Biochemist: The target is an RNA polymerase sigma-70 region 4 domain-containing protein from Macrococcus: MIFFNINLDVGTDLLENNVDDLIAFHEIKERAYNLCSDKENYIIMLRAHGMSYSQIGKKIGYSHERIRQLYENALNKICG

The starting design is an 82-residue minibinder: DERERLRRAALERGQRMVDRYRREGVAALRAEPRGMADLLDMIELITAILGRTDDPELRRELERVLDDAIEIAREAVLAEPQ

The two are predicted to dock like this:
């Protein structure tokens, strides 16, 4: 997920920080994968890139209000 | 140095993933148990590298992979059964 920089292939950038923070980011990513649909995770990714609900809606054929609902429901599932 | 090698390896892996799904289509992505998750992870990695490098050639290559990956992800979402 874009909110989390957890890829160990970037090596030393990840090792500069607390290992517990790295583990937490990985676990949040796995929760999103396990609890949210591909559509929901795509929307989360685009929001993290700064796209508005309207812009995302134009990309996949939904109103801005429908995108908002999908996004908020996805975040509620991840945060619990 | 070691960081540069890792960043180039990430670029190459991203290129291979994009090339595979461009060749095989989004049906192959949807058939993989973690297809979308792995693609989105690669997008996050490429985005992170873009935030940490000022090498103009590496940035150009990363941006091309990123744009392709986001479009492949869009195509996969649109192909999703309702």
């Amino acid at each position: 997920m874009i909110f989390f920089n957890i890829n160990l292939d970037v090596g030393t950038d990840l090792l500069e920080n607390n290992v517990d923070d790295l583990i937490a980011f990985h676990e949040i990513k796995e929760r999103a994968y396990n609890l949210c649909s591909d559509k929901e995770n795509y929307i989360i990714m685009l929001r993290a890139h700064g796209m508005s609900y309207s812009q995302i809606g134009k990309k996949i054929g939904y109103s801005h209000e429908r995108i908002r609902q999908l996004y908020e429901n996805a975040l509620n599932k991840i945060c619990g | 140095d070691e960081r540069e090698r890792l960043r180039r390896a990430a670029l190459e892996r991203g290129q291979r993933m994009v090339d595979r799904y461009r060749r095989e289509g989004v049906a192959a992505l949807r058939a993989e148990p973690r297809g979308m998750a792995d693609l989105l992870d690669m997008i996050e990695l490429i985005t992170a590298i873009l935030g940490r490098t000022d090498d103009p050639e590496l940035r150009r290559e990363l941006e091309r992979v990123l744009d392709d990956a986001i479009e492949i992800a869009r195509e996969a979402v649109l192909a999703e059964p309702q």

Where do they meet?

Structural biologist: Binder helices 3 and 4 lie against a largely helical surface that includes target Tyr33, Tyr42, Met45 and His49, with charged residues nearby. All structures and effects on binding here are model predictions, untested by experiment.

Biochemist: The first step takes binder Thr47, which rests against target His49, to Gln. What happens?

Structural biologist: It scores below the starting design. Gln still touches His49, but the binder shifts, perhaps to accommodate the longer side chain.

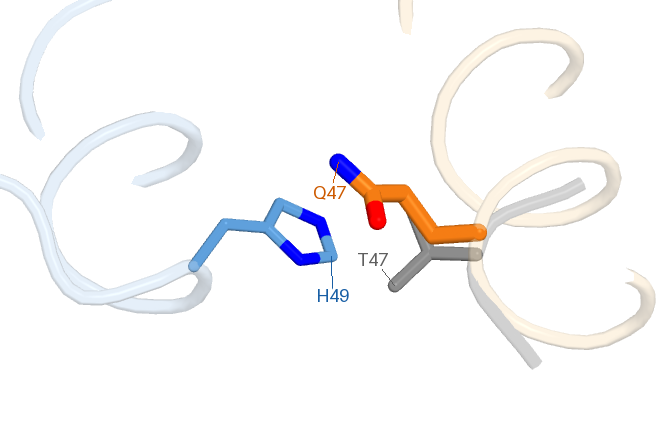
Thr47 to Gln beside target His49, with the old side chain gray, the new one orange and target residues blue. Here and below, any dashes link polar atoms that lie close in one sampled model; only those that persist from model to model count as bonds in the text.

Biochemist: What about Met36 to Arg? The methionine leans on target Asp38.

Structural biologist: That falls far below the start, with no reliable docking. Arg might seem suited to an aspartate, but the spot may not accommodate its bulky, charged tip.

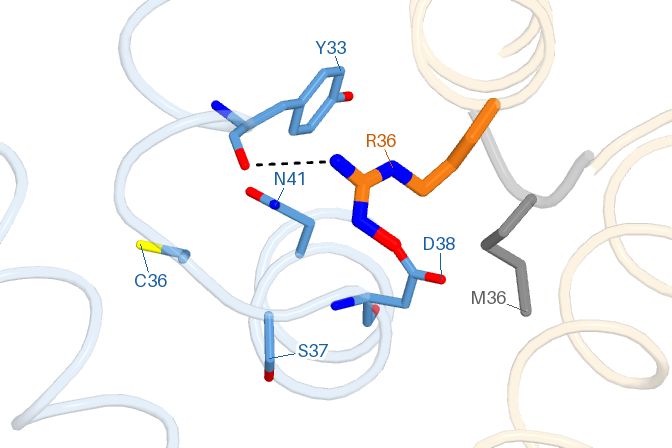
Met36 to Arg near target Tyr33, Asp38 and Asn41.

Biochemist: Next come Leu6 to Met, Arg34 to Lys and Leu78 to Arg together. Leu6 grazes target Val10 and Gly11, Arg34 pairs with target Glu30, and Leu78 contacts target Ile60.

Structural biologist: The trio scores far below the start, and its placement is uncertain. Putting a charge against Ile60 could be costly, though no substitution can be singled out.

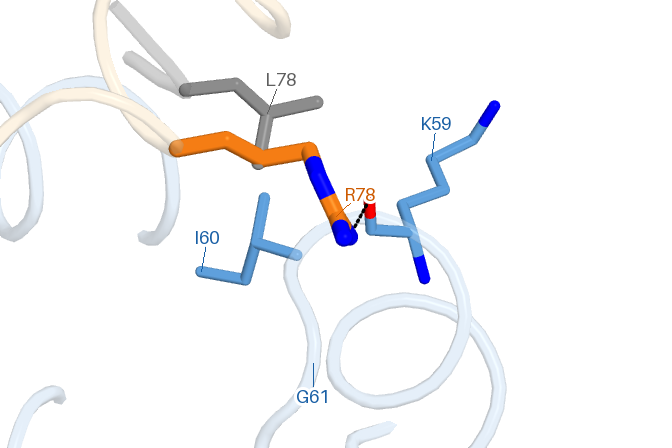
Leu78 to Arg near target Lys59, Ile60 and Gly61.

Biochemist: And Glu44 to Val, where the glutamate only brushes target Phe3 and Phe4?

Structural biologist: Far below the start, without a dependable pose. Such light contacts don't explain it, although valine's branching is generally unfavorable in helices.

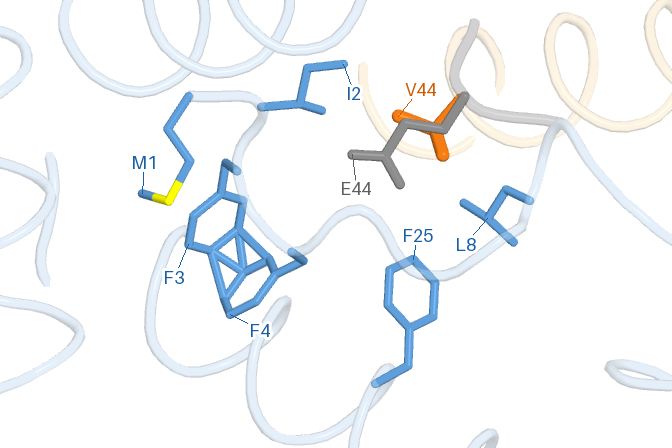
Glu44 to Val near target Phe3, Phe4 and Phe25.

Biochemist: In helix 4, Ala73 sits against target Tyr42. How does Ala73 to Arg fare?

Structural biologist: The score drops far below the start, and no convincing complex forms. There is probably too little room beside that ring.

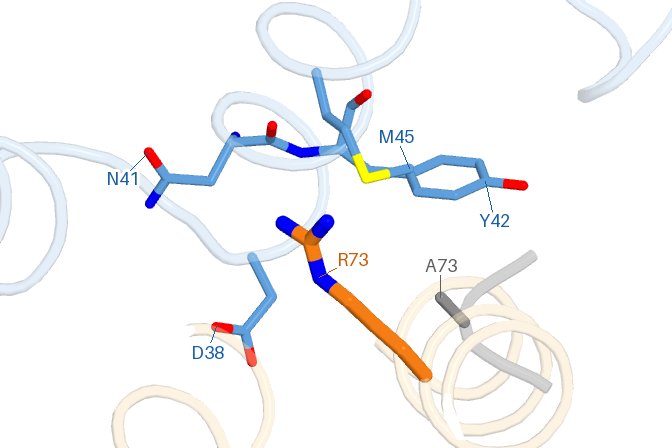
Ala73 to Arg near target Asn41, Tyr42 and Met45.

Biochemist: Its neighbor Arg74 lies along target Tyr42 and hydrogen-bonds to the backbone of target Lys59. What does Arg74 to Ile do?

Structural biologist: It too scores far below the start, with the docking unresolved. Isoleucine offers neither the reach nor a side-chain hydrogen-bond donor, which likely matters.

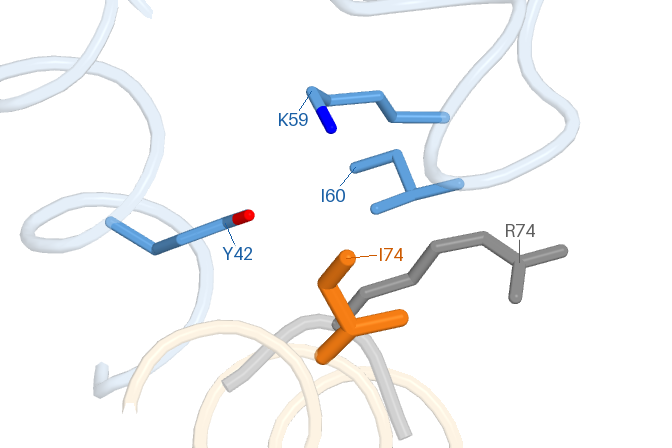
Arg74 to Ile near target Tyr42, Lys59 and Ile60.

Biochemist: Now Met36 to Ser, Asp41 to Met and Glu44 to Leu. The originals respectively touch target Asp38, form a salt bridge with target Lys29, and skim target Phe3 and Phe4.

Structural biologist: Together they land far below the start, with no trustworthy pose. Lost packing or the lost charge pair could contribute, but the effects can't be separated.

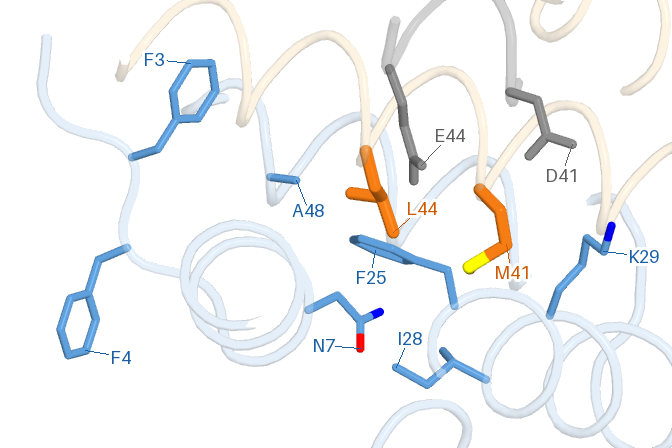
Glu44 to Leu and Asp41 to Met near target Phe4, Phe25 and Lys29.

Biochemist: What of Asp41 to Glu alone, at that same bridge to target Lys29?

Structural biologist: It scores below the start. Glu touches target Tyr33 and approaches the like-charged target Glu30, leaving Lys29 behind. The extra methylene apparently misplaces the carboxylate.

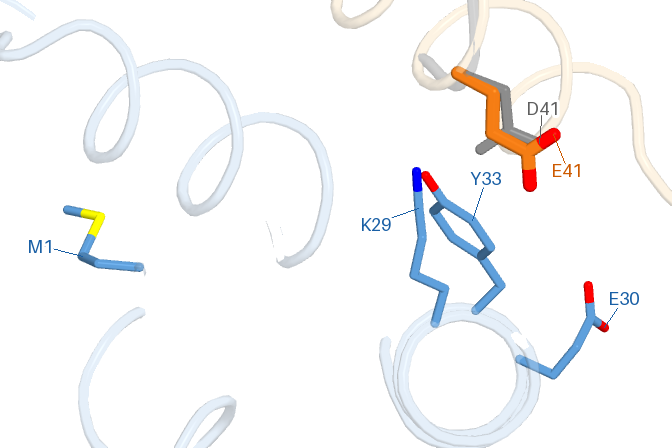
Asp41 to Glu near target Lys29, Glu30 and Tyr33.

Biochemist: Then Ala37 to Phe, Leu45 to Asn and Glu80 to Tyr. Ala37 meets target Tyr33, Leu45 contacts target Asn7 and Val10, and Glu80 lies near target Asp38.

Structural biologist: This scores above the start and becomes the current lead, carrying all three forward. Phe37 rests on target Lys29 and Tyr33, while Asn45 and Tyr80 make no lasting target contact. Relieving repulsion from Asp38 may help, but this step doesn't apportion credit.

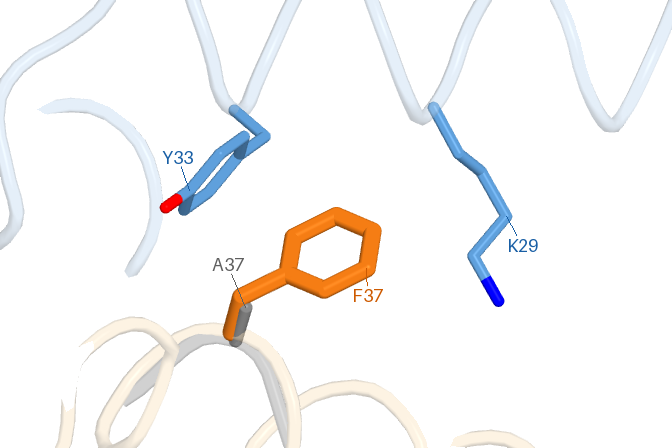
Ala37 to Phe beside target Lys29 and Tyr33.

Biochemist: On that lead, take Leu6 to Ala, Arg34 to Tyr and Ile70 to Met. Leu6 has no steady partner, Arg34 engages target Glu30 and Tyr33, and Ile70 lies on target Met45.

Structural biologist: The result is about level with the current lead, which stays. Ala6 remains free, Tyr34 keeps only Tyr33, and Met70 still meets Met45. Binder Arg52 gains a salt bridge to target Asp13, possibly offsetting the one lost.

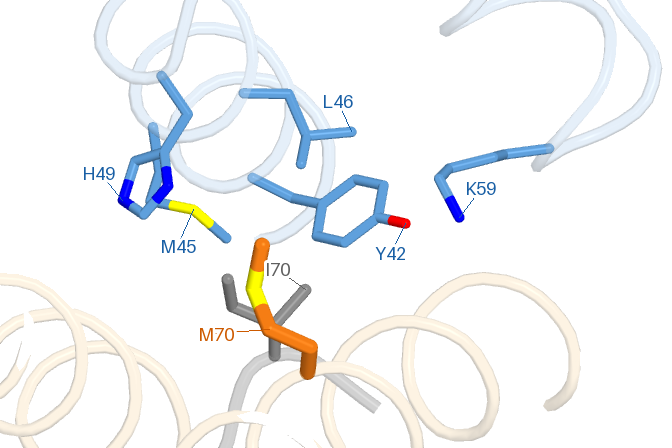
Ile70 to Met near target Tyr42, Met45 and Leu46.

Biochemist: And Ile70 to Lys, at that contact with target Met45?

Structural biologist: Below the current lead. Lys merely grazes target His49. Binder Glu44 picks up His49, but binder Thr47 loses its hydrogen bond there, and binder Arg74 comes off target Tyr42. Met45 seems to favor a nonpolar partner.

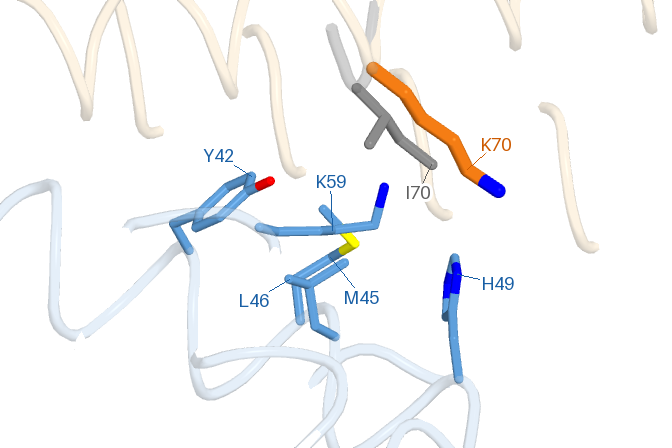
Ile70 to Lys near target Tyr42, Met45 and His49.

Biochemist: In the current lead, Glu44 forms a salt bridge with target Lys29. What follows from Glu44 to Arg?

Structural biologist: It scores about even with the lead and isn't kept. Arg settles against target Phe4, so that bridge appears replaceable.

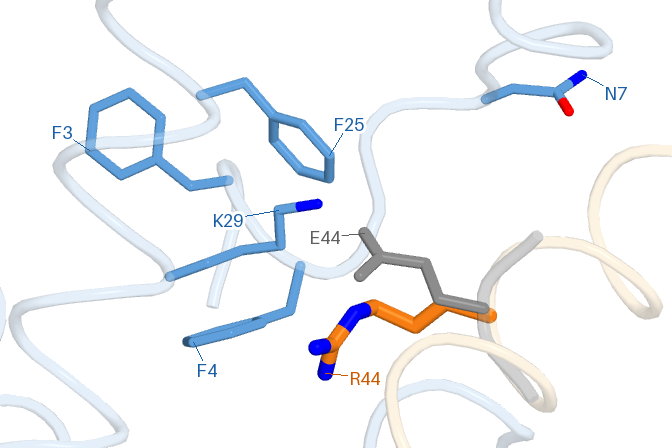
Glu44 to Arg near target Phe4, Phe25 and Lys29.

Biochemist: How about Glu44 to Tyr, from the same pairing with target Lys29?

Structural biologist: That scores above the current lead and replaces it. The binder shifts, Tyr44 nestles against target Leu8, Met45 and His49, and the backbone of binder Ile70 gains a hydrogen bond to target Tyr42. The ring plausibly covers nonpolar surface that valine is too short to reach.

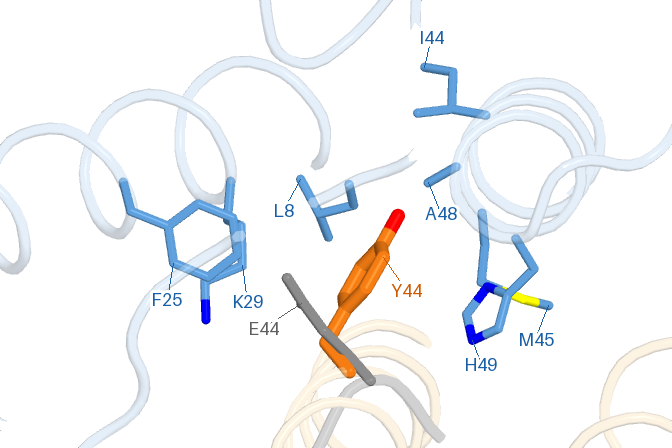
Glu44 to Tyr near target Leu8, Met45 and His49.

Biochemist: Phe37 now touches target Lys29, Glu30 and Tyr33. What does Phe37 to Ala give?

Structural biologist: A score above the current lead, so alanine is carried forward. It touches only Tyr33, and the pose moves again. Binder Leu40 and Asp41 now reach that ring, Asp41 with a hydrogen bond, though it also nears Glu30. Binder Pro33 and Arg34 release Tyr33, and binder Tyr44 leaves target His49. A small residue probably lets the helix seat better, suggesting the earlier gain came from Asn45, Tyr80 or both.

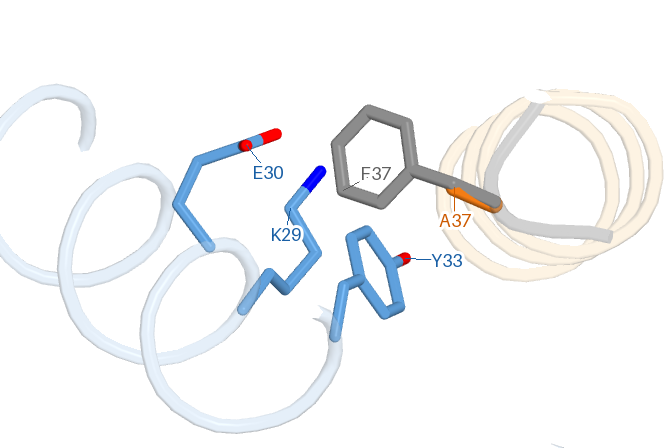
Phe37 to Ala near target Lys29, Glu30 and Tyr33.

Biochemist: Consider Arg3 to Ala, Asp41 to Met and Arg74 to Asp. Arg3 pairs with target Glu16, Asp41 engages target Lys29 and Tyr33, and Arg74 holds target Tyr42 and Lys59.

Structural biologist: That set scores far below the current lead. Ala3 loses contact, Met41 lies on target Phe25 and Lys29, and Asp74 bonds to Tyr42 and Lys59. As the binder moves, its Arg7 loses target Asp13 and its Ile70 loses the hydrogen bond to Tyr42. The new contacts seemingly can't repay the losses, whichever substitution is responsible.

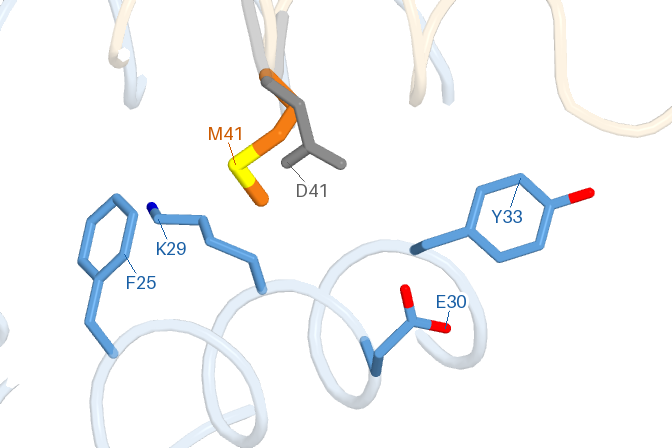
Asp41 to Met near target Phe25, Lys29 and Tyr33.

Biochemist: And Arg3 to Lys, at the salt bridge with target Glu16?

Structural biologist: Roughly level with the current lead, so Arg stays. Lys keeps the bridge and adds contact with target Leu15. Either positive side chain seems adequate.

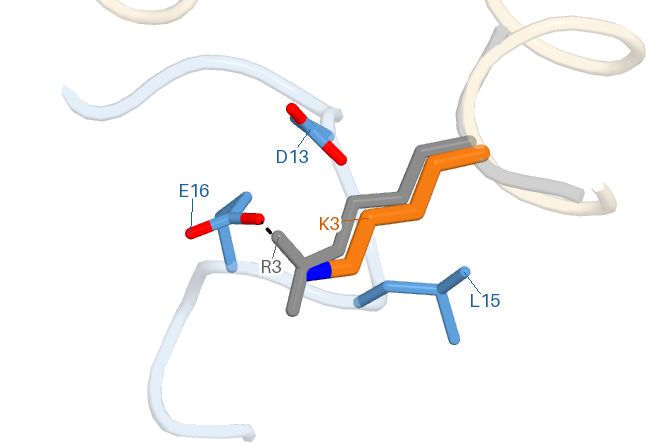
Arg3 to Lys near target Asp13, Leu15 and Glu16.

Biochemist: Binder Arg52 both rests on target Glu16 and pairs with its charge. What about Arg52 to Lys?

Structural biologist: The score barely moves, and the current lead stands. Lys gives up the packing but retains the bridge, suggesting charge matters more than shape here.

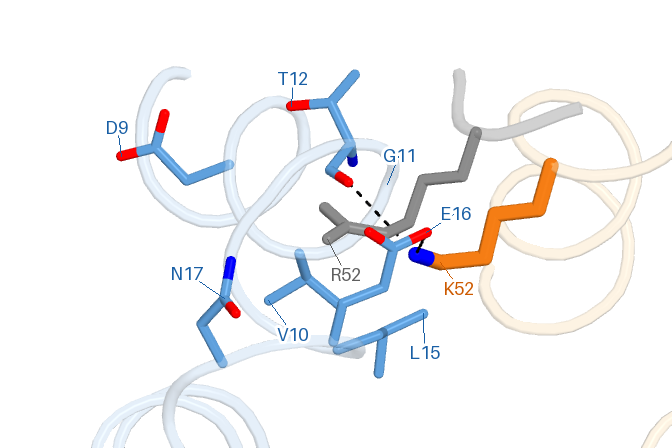
Arg52 to Lys near target Leu15, Glu16 and Asn17.

Biochemist: Then Arg34 to Tyr, Arg52 to Met and Ala73 to Glu, whose original partners are target Glu30, Glu16 and Tyr42, respectively?

Structural biologist: Far below the current lead, with no credible docking. Crowding at position 73 would fit the arginine result there, but the lost salt bridges could also contribute.

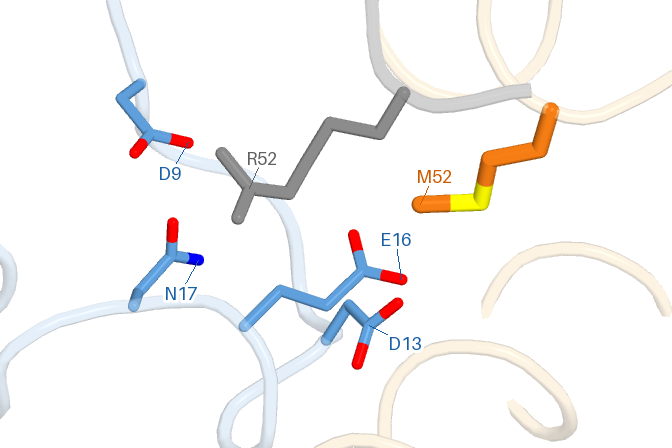
Arg52 to Met, laid onto the earlier design's pose, near target Asp13, Glu16 and Asn17.

Biochemist: Which design comes out best overall?

Structural biologist: The one from the Phe37 to Ala step. It scores far above the start, has a confidently predicted interface, and retains Glu44 to Tyr, Leu45 to Asn and Glu80 to Tyr: DERERLRRAALERGQRMVDRYRREGVAALRAEPRGMADLLDMIYNITAILGRTDDPELRRELERVLDDAIEIAREAVLAYPQ

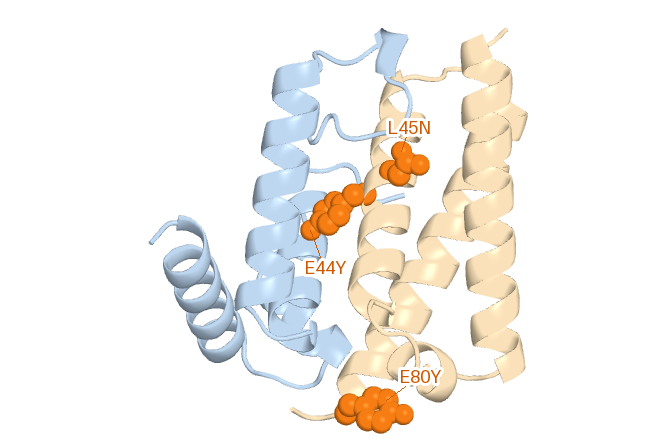
The whole final complex, with the target pale blue, the binder pale orange and side chains that differ from the start as orange spheres.

Biochemist: So what does this target want from a binder?

Structural biologist: The predictions favor nonpolar cover for target Met45, supplied by binder Leu40, Ile43, Tyr44 and Ile70, with Tyr44 finally also reaching target Phe25 and Lys29. They favor small residues against the target's tyrosines: binder Ala37 at Tyr33 and Ala73 at Tyr42. Binder Met36 and Thr47 look worth keeping, while Val77 and Leu78 extend the packing to target Lys39 and Ile60.

Among polar contacts, they favor the binder's short Asp41 for target Lys29 and Tyr33, its long Arg74 for target Tyr42 and the Lys59 backbone, and positive residues in helix 1 and at position 52 facing target Asp13 and Glu16. They argue against bulk at binder positions 37 and 73, Arg at 36, Val at 44, Lys at 70, longer side chains at 41 and 47, and, more tentatively, an acid at 80 near target Asp38.